Engineer: The target is an integrase catalytic domain-containing protein from Sphingopyxis, possibly just one domain of it.

Target sequence: MSRDFKTDTSFVVALDVYARRGQPPILIVVDRGTSDYSIYELGDDMTGEIIAAIEQEIEAAGECPVAIETDNAICFSDDALHAWLEAKGIEHRYRQPAAIVEALIRQHSMNWGAK

Starting minibinder, 73 residues: SMPERIAEAAYAIYLAYKDNYTDPDELVRFIERKLREIFGDLSGYDVDIVVLKDKKDPNKVRLKPIRVRRLPQ

Modelled complex:
């Protein structure tokens, strides 16, 4: 019997940042349970805009995720982000580097819809 | 996943055509039309595309955001 209701079936969002030459970086947000998929263009305040995107995902879902999943990119290591996640009770989980490589390969595809 | 395919197609269309539009609503309608041409019936999905005028250049647009959700059926 689980002593904790946080499971892989809970509300978890995967976050990735992609940077294309000549374009603003984008944040991709994927609901791990439903596969709902969001794309946000990021401006100069990357941490603030990542937080705002998570707030929009909370509003859309009507609940706070138990965790976000990211790679170890510098944009996800900011103390302000971590303080905000802690205040909301959101865990920060890290993915394996192989997922990072797959994301970069996909970003370089001429046809983003090929997956 | 289909939400990923729809969202990525929408963003690709946005990138290809954003410089042709100064009215964000016209660009959104164009993207929605192109998505229907590519995918056909999208009635099982909520496709939310938000485009605004760029703060730095009001003759240009900026994306905020694209969101695709599978609807319950």

Where is the site?

Analyst: It centres on the target strand from Ser35 to Glu41, with Ile26, Ile28 and a helix carrying Gln56 and Glu57 nearby. Every structure and binding outcome here is computed, not measured.

Engineer: Binder Arg62, on the second strand, forms a salt bridge with target Glu49. True or false: R62K would favor binding.

Analyst: False; predicted binding is about the same. Lysine keeps the charge but finds no steady partner, so the bridge probably contributes little. The starting design remains the current lead.

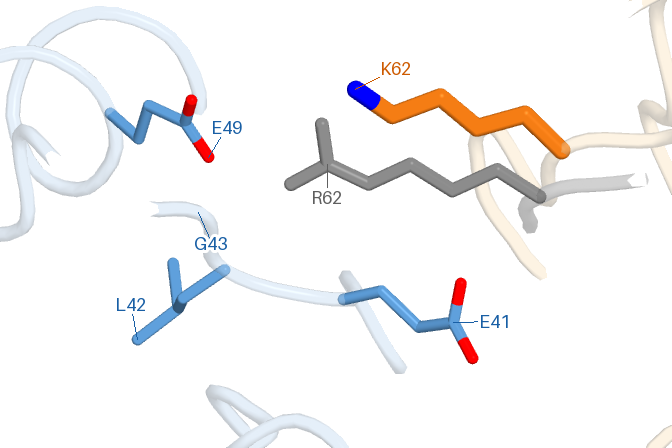
R62K, with the old side chain gray, the new one orange, and target residues including Glu41 and Glu49 blue. Only one of the repeated predictions is pictured each time, with dashes for its possible hydrogen bonds; the description keeps to bonds found in a majority of the models.

Engineer: In the binder's first helix, Tyr11 lies against target Ile26, Ile39 and Glu41, hydrogen-bonding to the last. Binder Ile66 pairs its backbone with target Ile39. Tell me whether Y11I+I66V gains or loses affinity.

Analyst: It loses a great deal of predicted affinity, and the binder cannot be placed reliably. Isoleucine may lack the reach of the tyrosine ring, but this design cannot separate the two replacements.

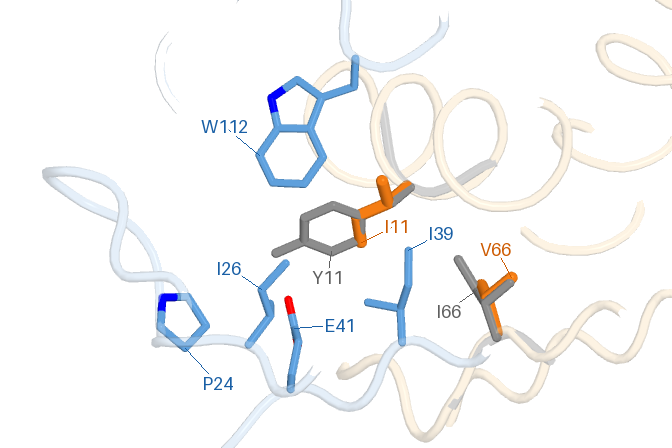
Y11I+I66V laid onto the earlier pose, near target Ile26, Ile39 and Glu41.

Engineer: Binder Glu4, in the first helix, rests on target Tyr37, and binder Leu63, on the second strand, on target Glu41. Predict the direction in which E4V+L63H shifts affinity.

Analyst: Downward; affinity likely drops sharply. No dependable bound arrangement emerges, so the contacts cannot say which replacement is responsible.

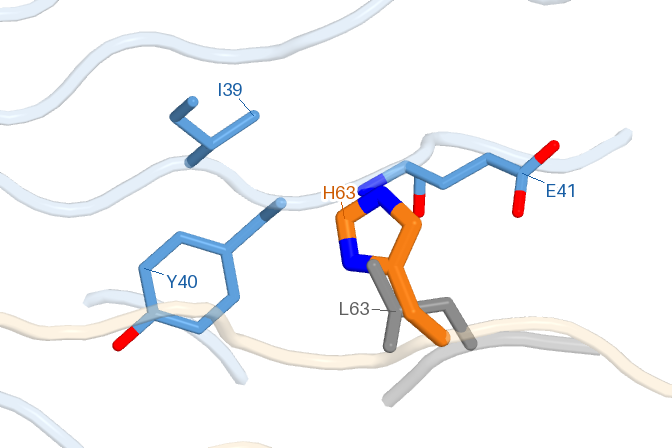
L63H beside target Ile39, Tyr40 and Glu41.

Engineer: Does L63K alone, changing that same leucine against target Glu41, make the association less stable?

Analyst: Yes, the modelled association becomes much less stable. Lysine still lies against Glu41 but forms no salt bridge, and binder Arg62 loses its bridge to target Glu49. That bridge looks dispensable from R62K, so the likelier cost is losing leucine's nonpolar shape.

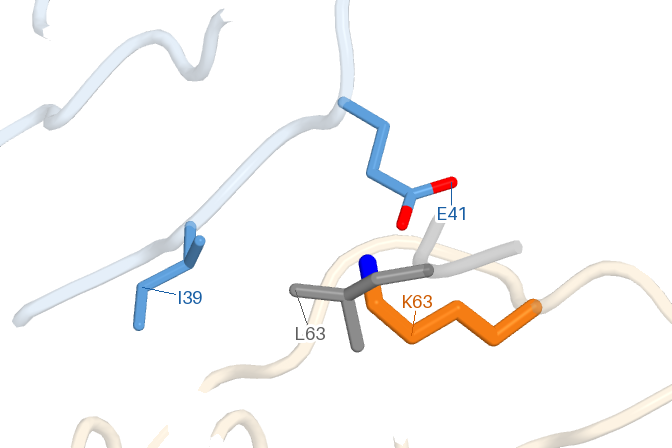
L63K beside target Ile39 and Glu41.

Engineer: Binder Glu8, in the first helix, touches and hydrogen-bonds to target Tyr37, while binder Gly44, in a loop, has no lasting target contact. Does E8W+G44L enhance binding?

Analyst: Yes, it enhances predicted binding and becomes the current lead. Trp8 keeps both interactions with Tyr37 and also reaches target Tyr18, Ile26, Ile28 and Ile39, although binder Tyr11 lets go of target Glu41. Covering that nonpolar patch may help. Leu44 stays off the target, but an indirect contribution cannot be excluded.

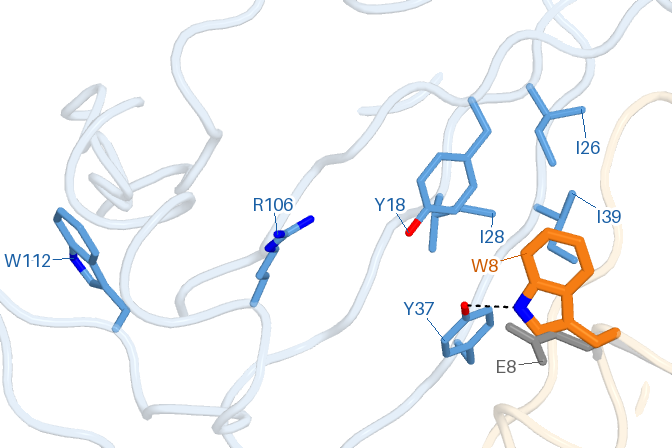
E8W among target Tyr18, Ile26, Ile28, Tyr37 and Ile39.

Engineer: Binder Val68, on the second strand, shares a backbone hydrogen bond with target Tyr37. True or false: relative to the current lead, V68G would favor binding.

Analyst: False; it is predicted to strongly disfavor binding, and the binder's placement becomes uncertain. Glycine can make the same backbone bond, but its flexibility probably loosens the strand that presents it.

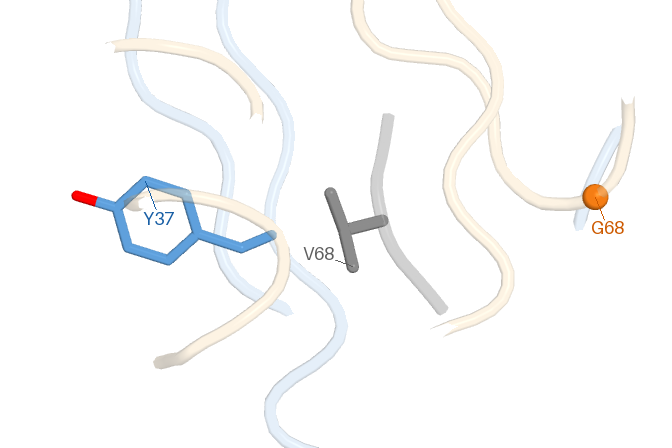
V68G laid onto the earlier pose, beside target Tyr37.

Engineer: On that strand, binder Arg67 hydrogen-bonds to target Ser38 and Tyr40 and forms a salt bridge with Glu57. Binder Arg69 leans on target Asp36. Tell me whether R67Q+R69I gains or loses affinity.

Analyst: It loses heavily in the prediction, leaving no trustworthy pose. Removing two positive charges beside acidic target residues is a plausible cause, though neither arginine is tested alone.

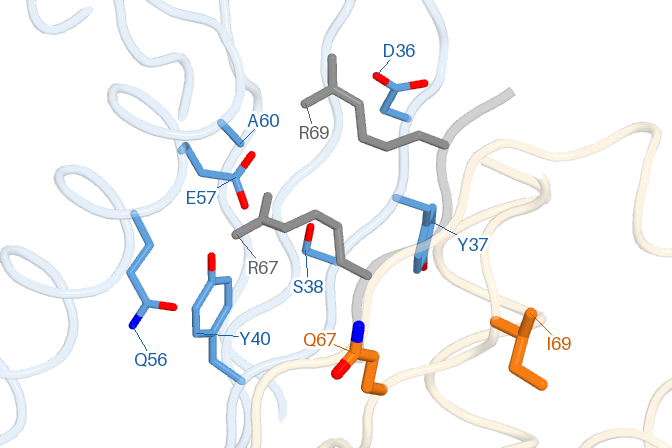
R67Q+R69I laid onto the earlier pose, near target Asp36, Ser38, Tyr40 and Glu57.

Engineer: Binder Ala7, in the first helix, sits against target Tyr37 and Ile39. Predict the direction in which A7V shifts affinity.

Analyst: Downward; affinity likely drops. Valine touches the same pair, and binder Ile66 and Arg67 gain packing on target Ile39 and Ser38, respectively. However, binder Trp8 comes off Ile39, and binder Tyr14 off target Glu41. The branched side chain may wedge the helix away where a methyl group fits.

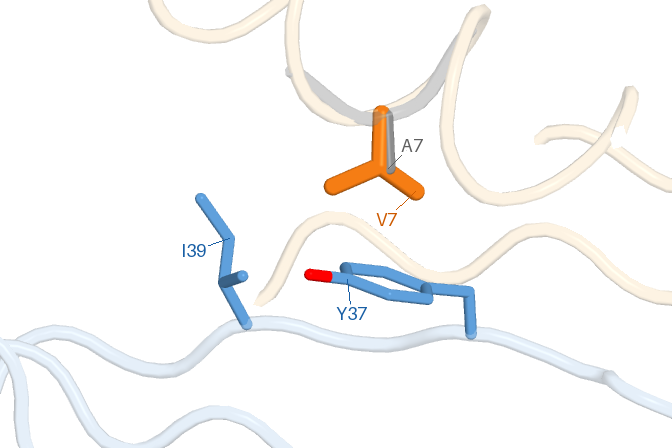
A7V against target Tyr37 and Ile39.

Engineer: Back to binder Val68 and its backbone pairing with target Tyr37. Does V68I make the association less stable?

Analyst: No, computed stability is about the same, and valine stays. The backbone bond persists, though binder Arg67 loses its hydrogen bond to target Ser38. Valine and isoleucine both favor strands, which may explain why this replacement is tolerated and glycine is not.

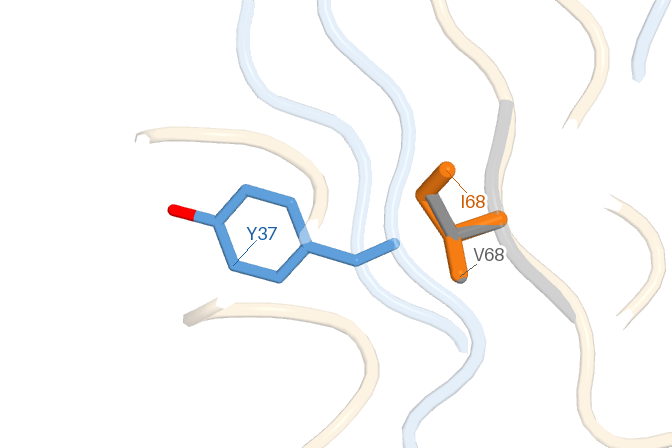
V68I beside target Tyr37.

Engineer: Binder Pro65, on the second strand, rests against target Tyr40. Does P65R enhance binding?

Analyst: Yes, predicted binding improves, and this design becomes the current lead. Arg65 still lies on Tyr40 and adds a hydrogen bond to target Gln56. Binder Arg67 now bonds to the Gln56 backbone and trades its hydrogen bond to target Ser38 for packing. Binder Tyr14 loses its packing on target Glu41, and binder Arg62 its bridge to target Glu49. The new links to the target helix probably outweigh those losses, and removing proline may also ease the strand's geometry.

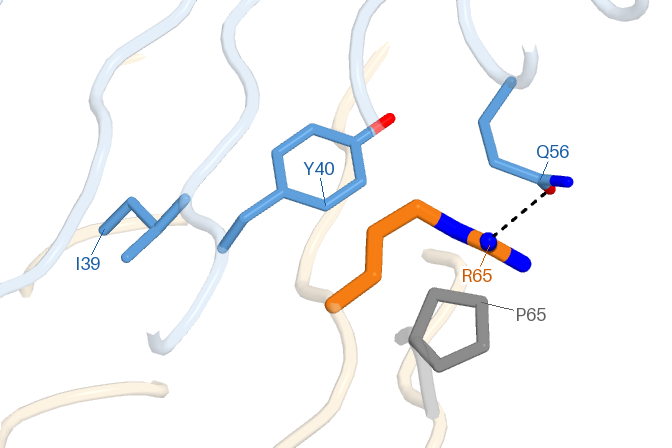
P65R with target Ile39, Tyr40 and Gln56.

Engineer: Binder Ala12, in the first helix, makes no regular contact with the target. True or false: relative to the current lead, A12R would favor binding.

Analyst: False; binding is expected to be essentially unaffected, so alanine stays. Arginine only grazes target Asn111, apparently too lightly to matter.

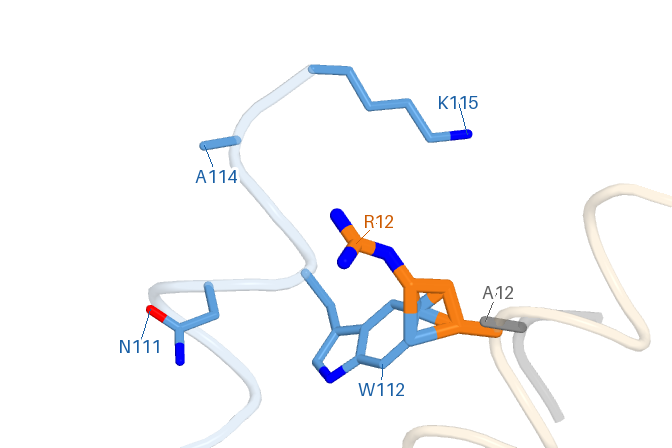
A12R near target Asn111, Trp112, Ala114 and Lys115.

Engineer: In the same helix, binder Glu4 rests on target Tyr37 and binder Tyr14 just brushes target Glu41. Tell me whether E4R+Y14F gains or loses affinity.

Analyst: Neither; predicted affinity is about unchanged, and the pair is not kept. Both contacts persist, and binder Arg70 gains a backbone hydrogen bond to target Asp36. This suggests that neither the negative charge at position 4 nor the hydroxyl at 14 is essential.

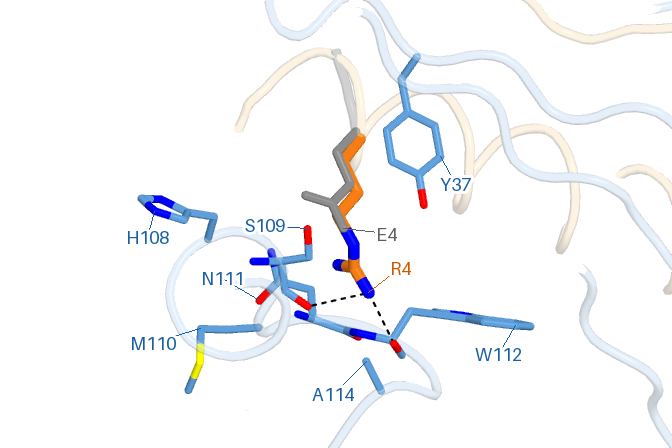
E4R near target Tyr37, His108 and Trp112.

Engineer: In the current lead, binder Leu63 both packs against target Glu41 and makes a backbone hydrogen bond to it. Predict the direction in which L63R shifts affinity.

Analyst: Downward; affinity likely drops steeply. Arg63 holds no steady target contact, and binder Arg67 loses its bond to the target Gln56 backbone, although binder Tyr14 gains one to Glu41. As with lysine, a long charged side chain seems unable to seat this part of the strand as leucine does.

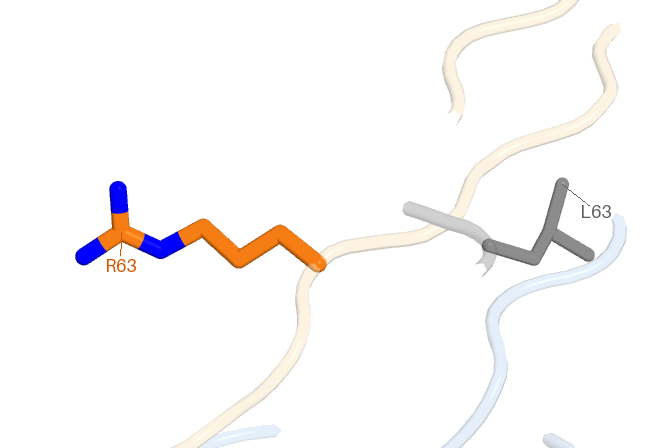
L63R, with the old binder laid onto the new pose.

Engineer: Binder Tyr14 has only that glancing contact with target Glu41. Does Y14K make the association less stable?

Analyst: Yes, it is predicted to be far less stable, with no reliable placement. Such a light contact doesn't explain the loss. Since the design with phenylalanine is tolerated, the ring may support the binder's own fold.

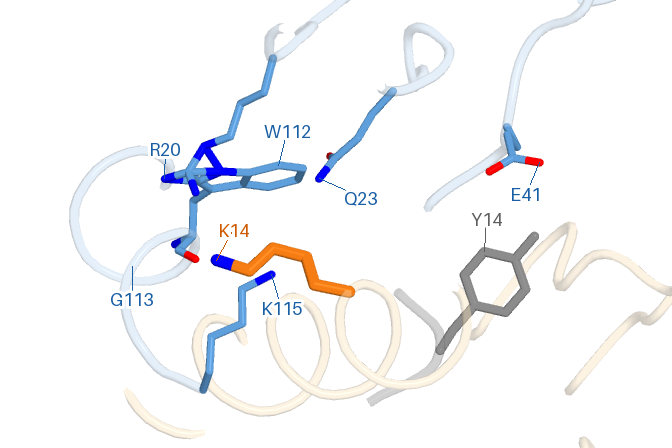
Y14K laid onto the earlier pose, near target Arg20, Gln23 and Glu41.

Engineer: Binder Trp8 covers target Ile26, Ile28, Tyr37 and Ile39 and hydrogen-bonds to Tyr37. Does the reversal W8E enhance binding?

Analyst: No, modelled binding is about the same, and tryptophan stays. Glutamate keeps only the packing and hydrogen bond with Tyr37. With binder Leu44 and Arg65 present, the wider coverage appears dispensable, which cautions against crediting the earlier gain to tryptophan alone.

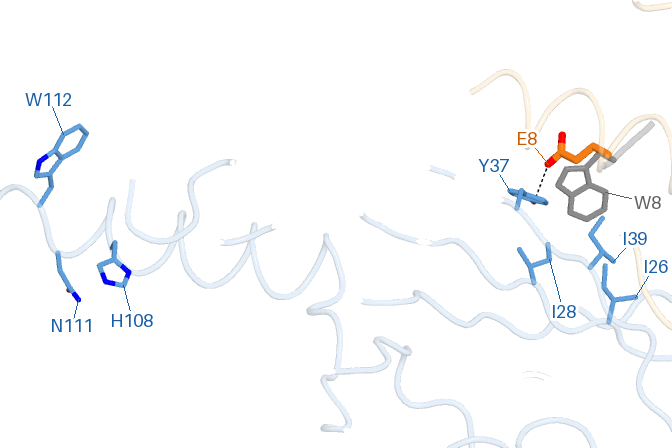
W8E among target Ile26, Ile28, Tyr37 and Ile39.

Engineer: Take that same Trp8 together with binder Ser43, a loop residue without a steady target partner. True or false: W8Q+S43D would favor binding.

Analyst: False; predicted binding hardly moves, and the current lead stands. Gln8 hydrogen-bonds to target Tyr37, Asp43 stays unengaged, and binder Arg67 regains its bond to target Ser38. Every residue tried at position 8 bonds to Tyr37, which may be enough here.

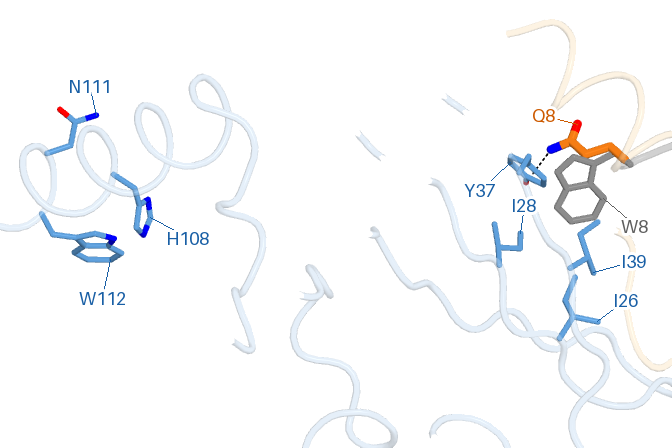
W8Q among target Ile26, Ile28, Tyr37 and Ile39.

Engineer: Which design comes out best overall?

Analyst: The one carrying E8W+G44L+P65R. Its predicted binding is far better than the start's, and its interface is modelled with confidence.

Final sequence: SMPERIAWAAYAIYLAYKDNYTDPDELVRFIERKLREIFGDLSLYDVDIVVLKDKKDPNKVRLKRIRVRRLPQ

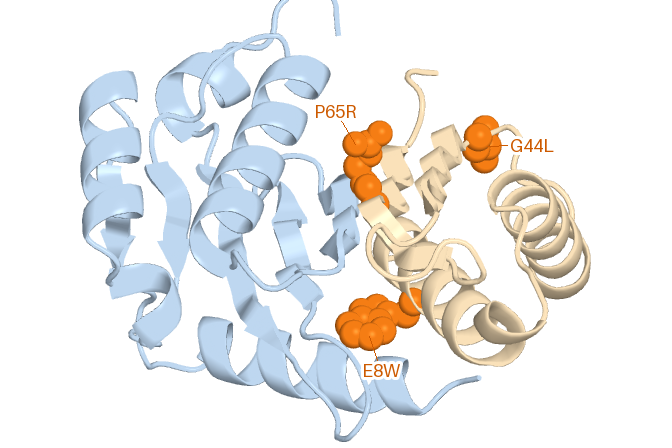
The whole final complex, with the target pale blue, the binder pale orange, and side chains that differ from the start as orange spheres.

Engineer: What does this target want from a binder?

Analyst: The predictions favor a strand whose positions 66 and 68 pair backbones with target Ile39 and Tyr37, with valine or isoleucine at 68. Along it, they favor leucine at 63 against target Glu41 and arginine at 65 reaching target Tyr40 and Gln56. Arginines at 67 and 69, facing target Glu57 and Asp36, are supported as a pair.

On the binder helix, they favor a small alanine at 7, a hydrogen-bonding partner for target Tyr37 at 8, an aromatic ring at 14, and probably tyrosine at 11 over target Ile26 and Ile39. Binder positions 4, 12 and 62 look more forgiving. The predictions argue against valine at 7, glycine at 68, lysine at 14, and lysine or arginine at 63, however inviting the charge of nearby target Glu41 looks.